# Designing a minibinder for a Nocardia phosphopantetheinyl transferase

The target was a 4'-phosphopantetheinyl transferase superfamily protein from Nocardia, or possibly one domain of it, and the binder was a 65-residue minibinder.

Target sequence: MTSNQLAPRWRTAGNRLAVDGMGARRIHRAGIDLGDVERIGVTVRRRGDDLAQRVCTTAELAALDDPIAGLTALFSMKESVVKVLGGMPRGGRYADIEIGPAAEVRPIALRGEFARWADRNAVTIVAGYAEVAPRLLLSWALASTEDGAR

Starting binder: MKKFKYKIDLPDFTIYYKLEGNKLRAFLKFKKEDVDFEQYEDVSEKNKENLKKAYKNNTEEYEIE

Predicted structure:
Amino acid sequence: MTSNQLAPRWRTAGNRLAVDGMGARRIHRAGIDLGDVERIGVTVRRRGDDLAQRVCTTAELAALDDPIAGLTALFSMKESVVKVLGGMPRGGRYADIEIGPAAEVRPIALRGEFARWADRNAVTIVAGYAEVAPRLLLSWALASTEDGAR
Amino acid sequence: MKKFKYKIDLPDFTIYYKLEGNKLRAFLKFKKEDVDFEQYEDVSEKNKENLKKAYKNNTEEYEIE
Repeated sequence: MTSNQLAPRWRTAGNRLAVDGMGARRIHRAGIDLGDVERIGVTVRRRGDDLAQRVCTTAELAALDDPIAGLTALFSMKESVVKVLGGMPRGGRYADIEIGPAAEVRPIALRGEFARWADRNAVTIVAGYAEVAPRLLLSWALASTEDGAR
Repeated sequence: MKKFKYKIDLPDFTIYYKLEGNKLRAFLKFKKEDVDFEQYEDVSEKNKENLKKAYKNNTEEYEIE
């Protein structure tokens, strides 16, 4: 079950090679999202903890050190994951996506409909973000084919 | 040829991006694989100005096949 490890395994995805008898196409899907820290701050001021409770797992809430910027990053990375799937799956919840600990490339743990999608497509997902301007984040998520005979 | 103004360089892929009108155009290119993706995100006027200010002295340009 190496595809479920938290360590990044996305390097096992590859490109199509022109070799006789080889050549399953490796499939990569990506999602991008802009996280606006100021806009999330307005939402939190208006609605309190509603967004965080809808978006975060218990582990994510416990690890937040900046409740507005951290929530923005988590939400934006999860929006990027939803875009990888082409939209929120029926019955999916943001808490079914758990973003791994702080790192340049973060492993993603999936549950529910997100896990079913990843299993059907034989992919693992990683995500991350960067601050591209003050209070503006560019987040990304990447689904890559699980390691297999190539 | 595609031209981009900025990048985020990660171990196995690079995200190139630029402002195009009201959208941020992002191009993800893998370093060891012949696979890439392109996506657009809407950008508010405020965030366009924030991006321009953050990179106003950037002279780099990235040309991608």

The site lay mostly on the target's strands. The binder's fourth strand ran along target residues His28 to Leu34, while its first two strands covered a hydrophobic surface that included Ala130, Val132, Leu138, Trp140 and Leu142. The binder's helix met target Ala133 and Leu136, along with the acidic Asp36 and Glu38.

All structures and binding effects described here were computed rather than measured. Each variant carried one mutation in the working design, meaning the best binder so far, and was compared with it.

## 1. Leucine 51 to phenylalanine

Mutating leucine 51 to phenylalanine left computed binding about level. From the binder's helix, Leu51 had rested against target Val132, Ala133 and Leu136, whereas the ring kept only Val132. A larger hydrophobic group brought no evident advantage, and leucine stayed.

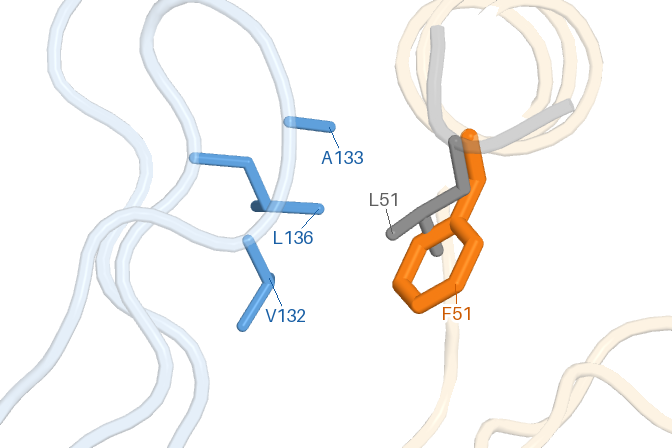
Leucine 51 to phenylalanine, with the old side chain in gray, the new one in orange, and target Val132, Ala133 and Leu136 in blue. The close-ups each come from a single predicted structure, whose polar contacts are dashed; the discussion ignores those that don't recur across predictions.

## 2. Glutamine 39 to phenylalanine

Changing glutamine 39 to phenylalanine gave a predicted gain. On the binder's fourth strand, Gln39 had hydrogen-bonded to the backbone of target Ala30 and Ile32. Phenylalanine gave up those bonds and lay against Ala30, Gly31 and Ile32. Glycine has no side chain, so it can leave room on a strand for a flat ring, which may explain the gain.

The binder also shifted, bringing its Val43 against target Leu34 and its Asn50 into a hydrogen bond with the backbone of target Pro134. This variant became the working design.

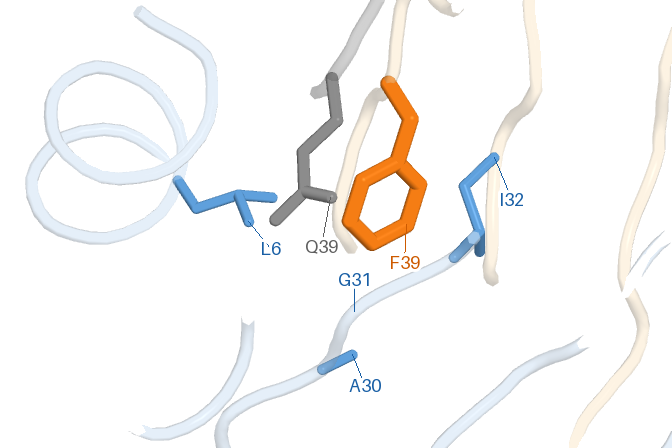
Glutamine 39 to phenylalanine, beside target Leu6, Ala30, Gly31 and Ile32.

## 3. Aspartate 34 to leucine

Computed binding went down on mutating aspartate 34 to leucine. This binder loop residue had only grazed target Ala13, and leucine found no lasting partner. As the binder moved, its Asp12 reached target Met22, but its Tyr17, Phe37 and Val43 lost target Leu138, His28 and Leu34, respectively. The cost may therefore have been indirect, and aspartate was retained.

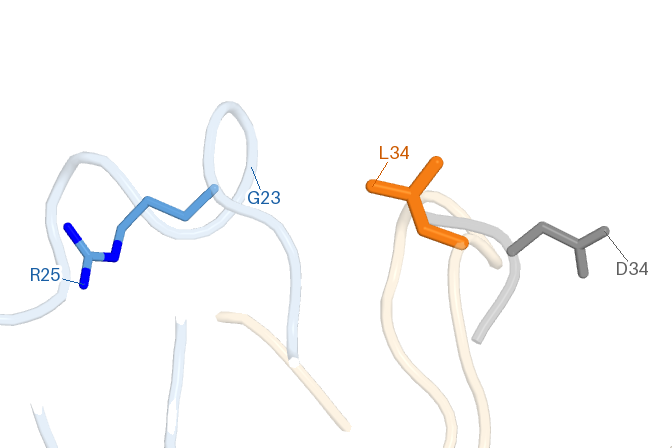
Aspartate 34 to leucine near target Gly23 and Arg25, with the old binder overlaid on the new pose.

## 4. Leucine 51 to isoleucine

The mutation of leucine 51 to isoleucine made little predicted difference and was not kept. Of leucine's target partners, isoleucine retained only Leu136. In the shifted binder, Ile15 replaced Tyr17 against target Leu138, and Asn50 and Tyr55 lost their hydrogen bonds to the target backbone. Together with the phenylalanine variant, this suggested that position 51 accepted several hydrophobic shapes.

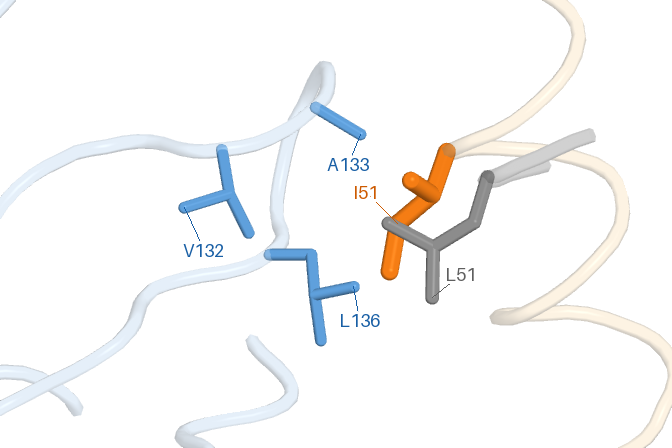
Leucine 51 to isoleucine beside target Val132, Ala133 and Leu136, with the old binder superimposed on the new pose.

## 5. Glutamate 41 to aspartate

Shortening glutamate 41 to aspartate caused a large predicted loss. Both versions of this fourth-strand residue touched target Ile32, formed a salt bridge with Lys83 and sat near the like charge of Asp33, so the contacts did not explain the result. The binder did move, and perhaps the shorter side chain could hold the bridge only at a cost to the overall fit. Glutamate stayed.

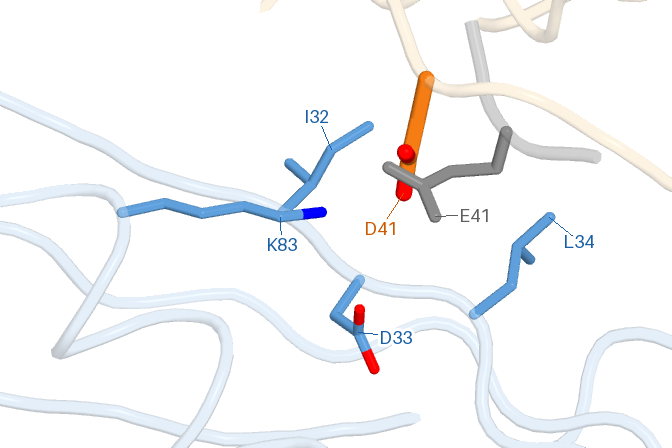
Glutamate 41 to aspartate, among target Ile32, Asp33, Leu34 and Lys83.

## 6. Glutamate 38 to methionine

With glutamate 38 changed to methionine, the design was predicted to bind about as well as before. Although the binder shifted, neither residue made a consistent contact with the target. Side chains alternate sides along a strand, so this one probably pointed away from the surface that its neighbors Phe37 and Phe39 covered. The mutation was dropped.

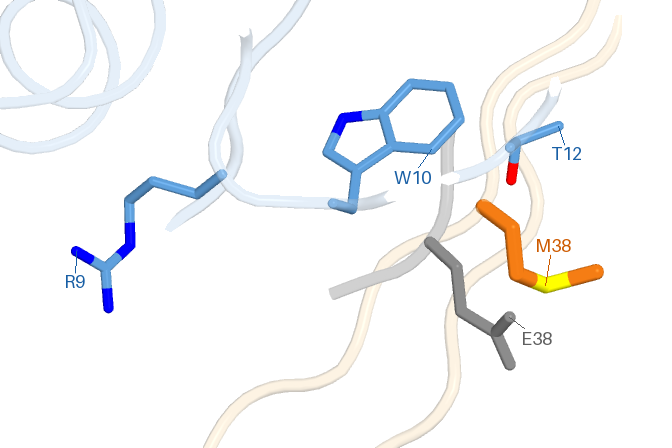
Glutamate 38 to methionine, shown with target Arg9, Trp10 and Thr12.

## 7. Valine 43 to alanine

Trimming valine 43 to alanine lowered computed binding, so valine remained. From a binder loop, Val43 had leaned on target Leu34, which alanine scarcely reached in the shifted complex. Lost hydrophobic packing was a possible cause, although an effect on the loop's shape would also fit.

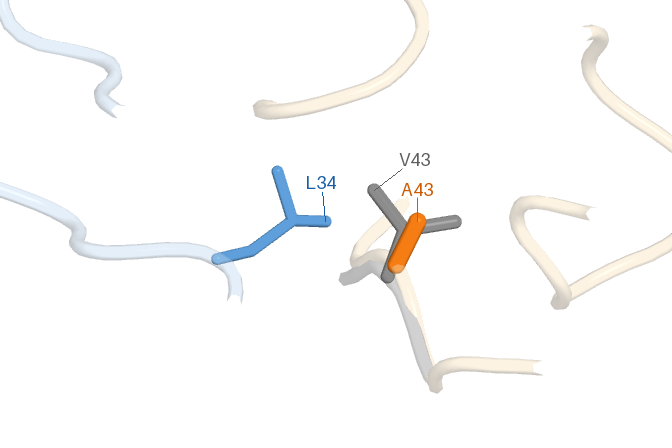
Valine 43 to alanine next to target Leu34, with the old binder overlaid on the new pose.

## 8. Phenylalanine 39 to tyrosine

The variant taking phenylalanine 39 to tyrosine was predicted to bind worse. Tyrosine still covered target Ala30, Gly31 and Ile32, and it added contacts with Leu6 and Pro8 and a hydrogen bond to the Ala30 backbone. A shift also brought binder Leu28 against target Ile32.

The added contacts did not account for the loss. Possibly, removing the hydroxyl from water cost more than its new bond repaid. The working design kept Phe39.

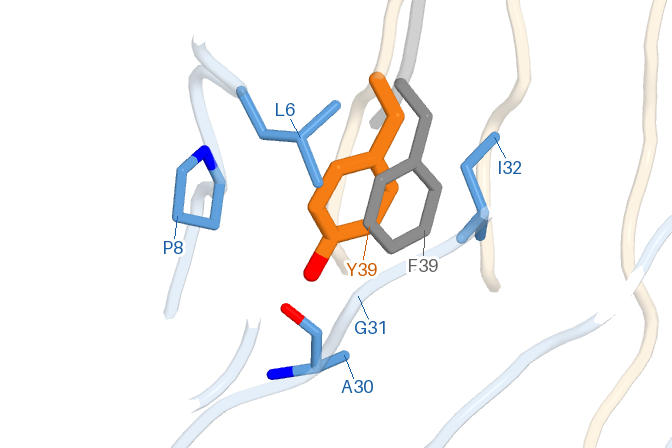
Phenylalanine 39 to tyrosine, with target Leu6, Pro8, Ala30, Gly31 and Ile32.

## 9. Phenylalanine 37 to serine

A predicted loss followed the mutation of phenylalanine 37 to serine. The ring, on the binder's fourth strand, had spread over target Trp10, His28, Arg29 and Ala30. Small, polar serine held none of them, and the displaced binder also lost the contact between its Val43 and target Leu34. This patch appeared to need a broad side chain, and phenylalanine stayed.

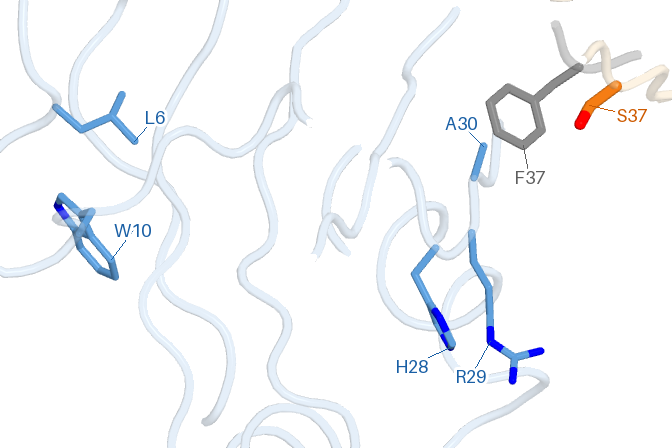
Phenylalanine 37 to serine, with target Trp10, His28, Arg29 and Ala30.

## 10. Asparagine 47 to aspartate

Converting asparagine 47 to aspartate sent computed binding down. Asn47, in the binder's helix, had hydrogen-bonded to target Asp36 and touched Leu136. Aspartate kept the Leu136 contact but placed a negative charge beside Asp36, a repulsion that probably outweighed its new salt bridge with target Arg39. The binder also moved, breaking the bond from its Asn50 to target Pro134. The mutation was rejected.

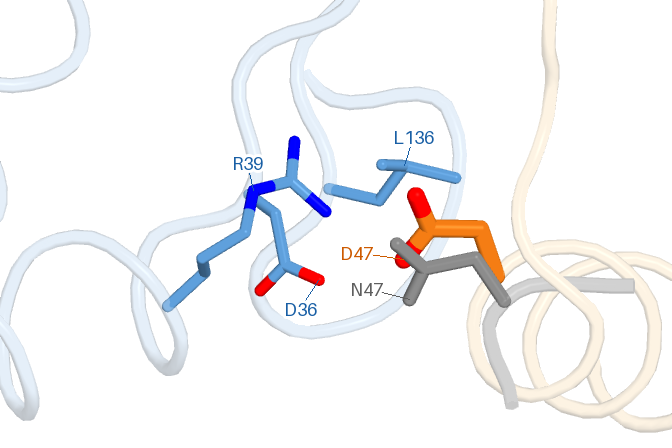
Asparagine 47 to aspartate near target Asp36, Arg39 and Leu136, with the old binder superimposed on the new pose.

## 11. Aspartate 36 to isoleucine

Computed binding held steady when binder aspartate 36 was changed to isoleucine. The aspartate, on the fourth strand, had only brushed target Arg9 and Trp10, whereas isoleucine settled against Trp10. Meanwhile the binder shifted, and its Val43 and Asn50 lost their contacts with target Leu34 and Pro134. With no net benefit, the mutation was left behind.

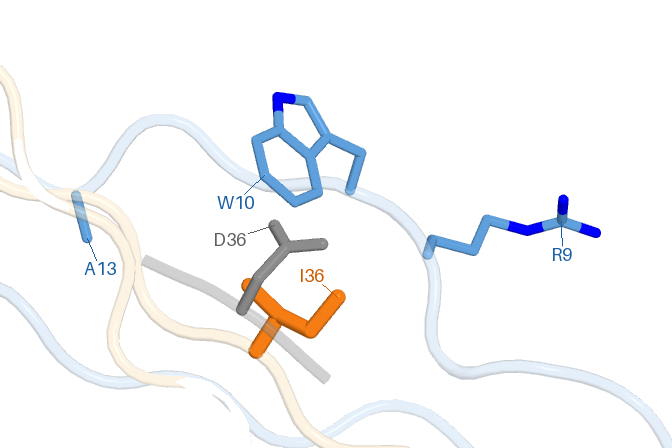
Aspartate 36 to isoleucine, beside target Arg9, Trp10 and Ala13.

## 12. Isoleucine 8 to threonine

Mutating isoleucine 8 to threonine produced a predicted loss. In the working design, this first-strand residue nestled among target Ala130, Val132, Leu138 and Trp140. Threonine merely skimmed Ala130 and Val132. In the accompanying shift, binder Ile15 gained target Leu138 and binder Leu51 lost target Val132. Threonine is branched like isoleucine but smaller and more polar, which probably suited this hydrophobic surface poorly. Ile8 was retained.

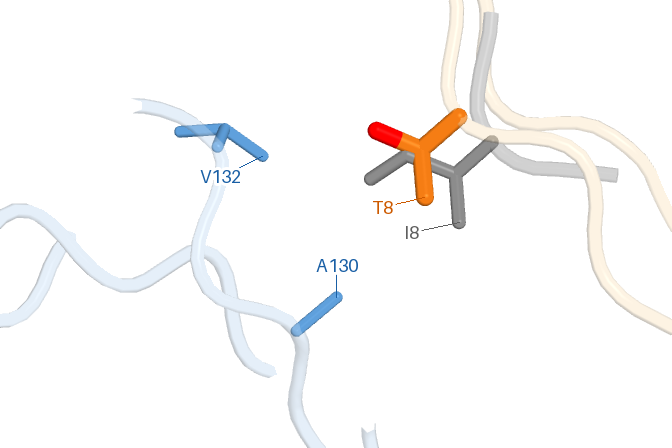
Isoleucine 8 to threonine near target Ala130 and Val132, with the old binder overlaid on the new pose.

## 13. Alanine 54 to glutamate

Changing alanine 54 to glutamate was predicted to be roughly neutral, and alanine stayed. Both residues touched target Ala133 from the binder's helix. After a shift, binder Val43 left target Leu34, and binder Asn50 and Tyr55 lost their bonds to the backbone of target Pro134 and Val132. Those contacts therefore looked dispensable, which cast doubt on lost packing as the whole explanation for variant 7.

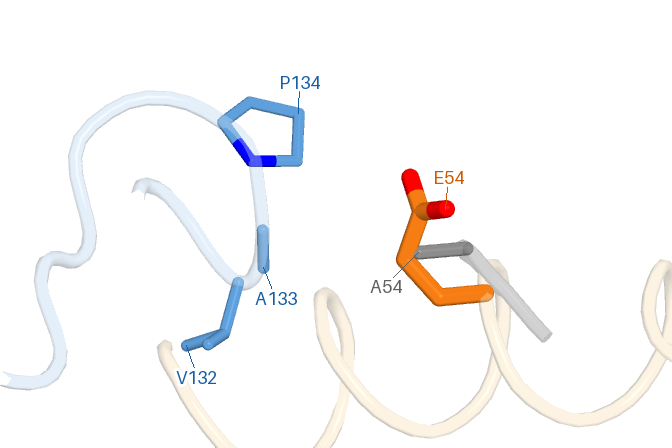
Alanine 54 to glutamate, with target Val132, Ala133 and Pro134.

## 14. Alanine 26 to tryptophan

Computed binding fell sharply on enlarging alanine 26 to tryptophan. Ala26, on the binder's third strand, had hardly reached target Ile32. Tryptophan pressed against both Ile32 and Leu138, but the binder moved, and its Tyr17, Glu41 and Val43 lost their packing with target Leu138, Ile32 and Leu34, respectively. The bulky ring may have wedged the surfaces apart. Alanine remained.

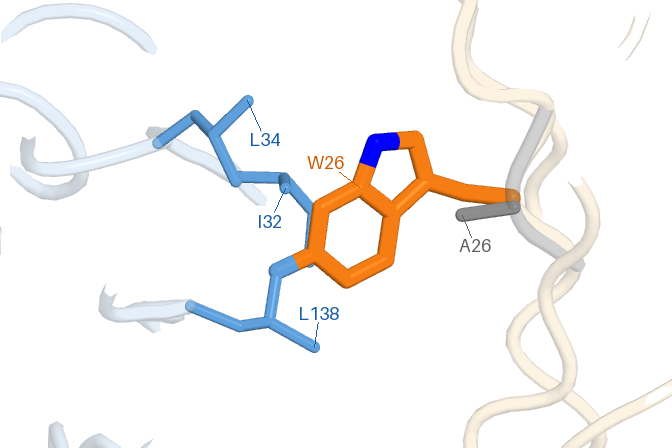
Alanine 26 to tryptophan among target Ile32, Leu34 and Leu138, with the old binder superimposed on the new pose.

## 15. Tyrosine 6 to arginine

Computed binding went up on mutating tyrosine 6 to arginine. Tyr6, on the binder's first strand, had no stable target partner, and arginine only grazed target Val132. The binder resettled with its Val35 against target His28, while its Val43 left target Leu34 and its Asn50 and Tyr55 lost their bonds to the target backbone.

These contacts offered no clear explanation, and the benefit may have been indirect. The variant, now carrying Arg6 and Phe39, became the working design.

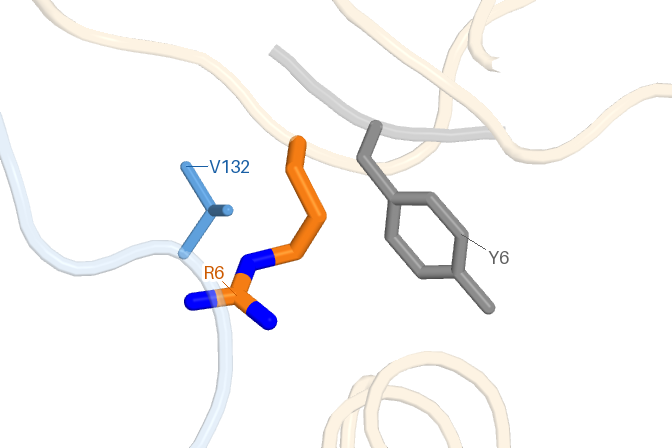
Tyrosine 6 to arginine, near target Val132.

## 16. Leucine 10 to asparagine

With leucine 10 changed to asparagine, the design was predicted to bind worse. Leu10, on the binder's first strand, had lain against target Trp140, while asparagine made only glancing contact with Trp140 and Asn15. A shift also broke a hydrogen bond between binder Glu33 and target His28. The polar amide was probably a poorer cover for the tryptophan ring, and leucine was kept.

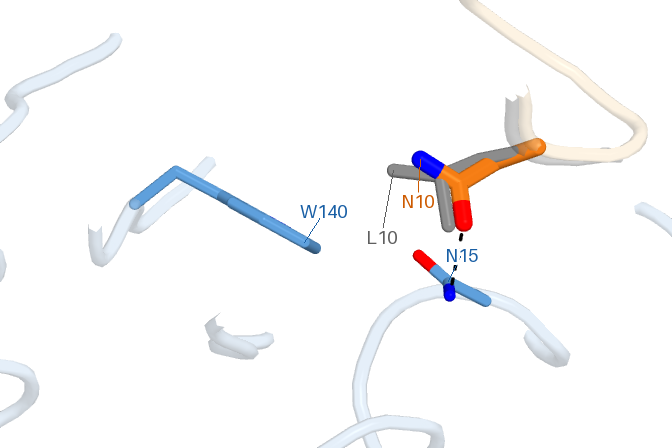
Leucine 10 to asparagine near target Asn15 and Trp140, with the old binder overlaid on the new pose.

## 17. Phenylalanine 37 to isoleucine

Mutating phenylalanine 37 to isoleucine brought a large predicted loss, so phenylalanine stayed. The ring had spanned target His28, Arg29 and Ala30, but isoleucine reached only Ala30. Since serine had also lowered computed binding, the position seemed to need the reach and flat shape of a ring as well as hydrophobicity. The contacts did not explain why isoleucine cost more than serine, which had been tried in an earlier working design.

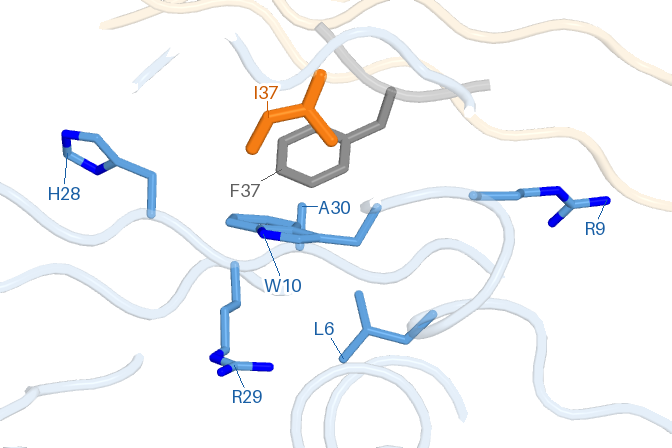
Phenylalanine 37 to isoleucine, with target Trp10, His28, Arg29 and Ala30.

## The final design and what the target wants

The best design carried two mutations, glutamine 39 to phenylalanine and tyrosine 6 to arginine. It was predicted to bind far better than the starting binder, and its interface was modelled with confidence.

Final binder: MKKFKRKIDLPDFTIYYKLEGNKLRAFLKFKKEDVDFEFYEDVSEKNKENLKKAYKNNTEEYEIE

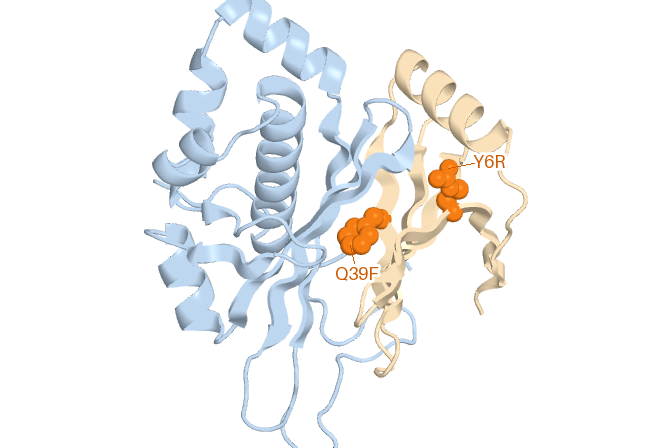
The final complex, with the target in pale blue, the binder in pale orange, and the mutated side chains Arg6 and Phe39 as orange spheres.

The predictions favored phenylalanine at binder positions 37 and 39, covering the target strand from His28 to Ile32. They also favored hydrophobic side chains at 8 and 10, with isoleucine against target Ala130 and Leu138 and leucine against target Trp140. Binder Phe13, Ile15 and Tyr17 shared that hydrophobic face but were never varied.

Among polar contacts, the predictions preferred the longer glutamate at 41, opposite target Lys83, and neutral asparagine at 47, beside target Asp36. Arginine at binder position 6, aspartate at 34 and valine at 43 were favored for less clear reasons, while positions 36, 38, 51 and 54 tolerated the mutations tried.

The changes to avoid, by these predictions, were removing the ring at 37, adding a hydroxyl to the ring at 39, shortening the acid at 41, placing a negative charge at 47, making 8 or 10 polar, and crowding position 26 with tryptophan.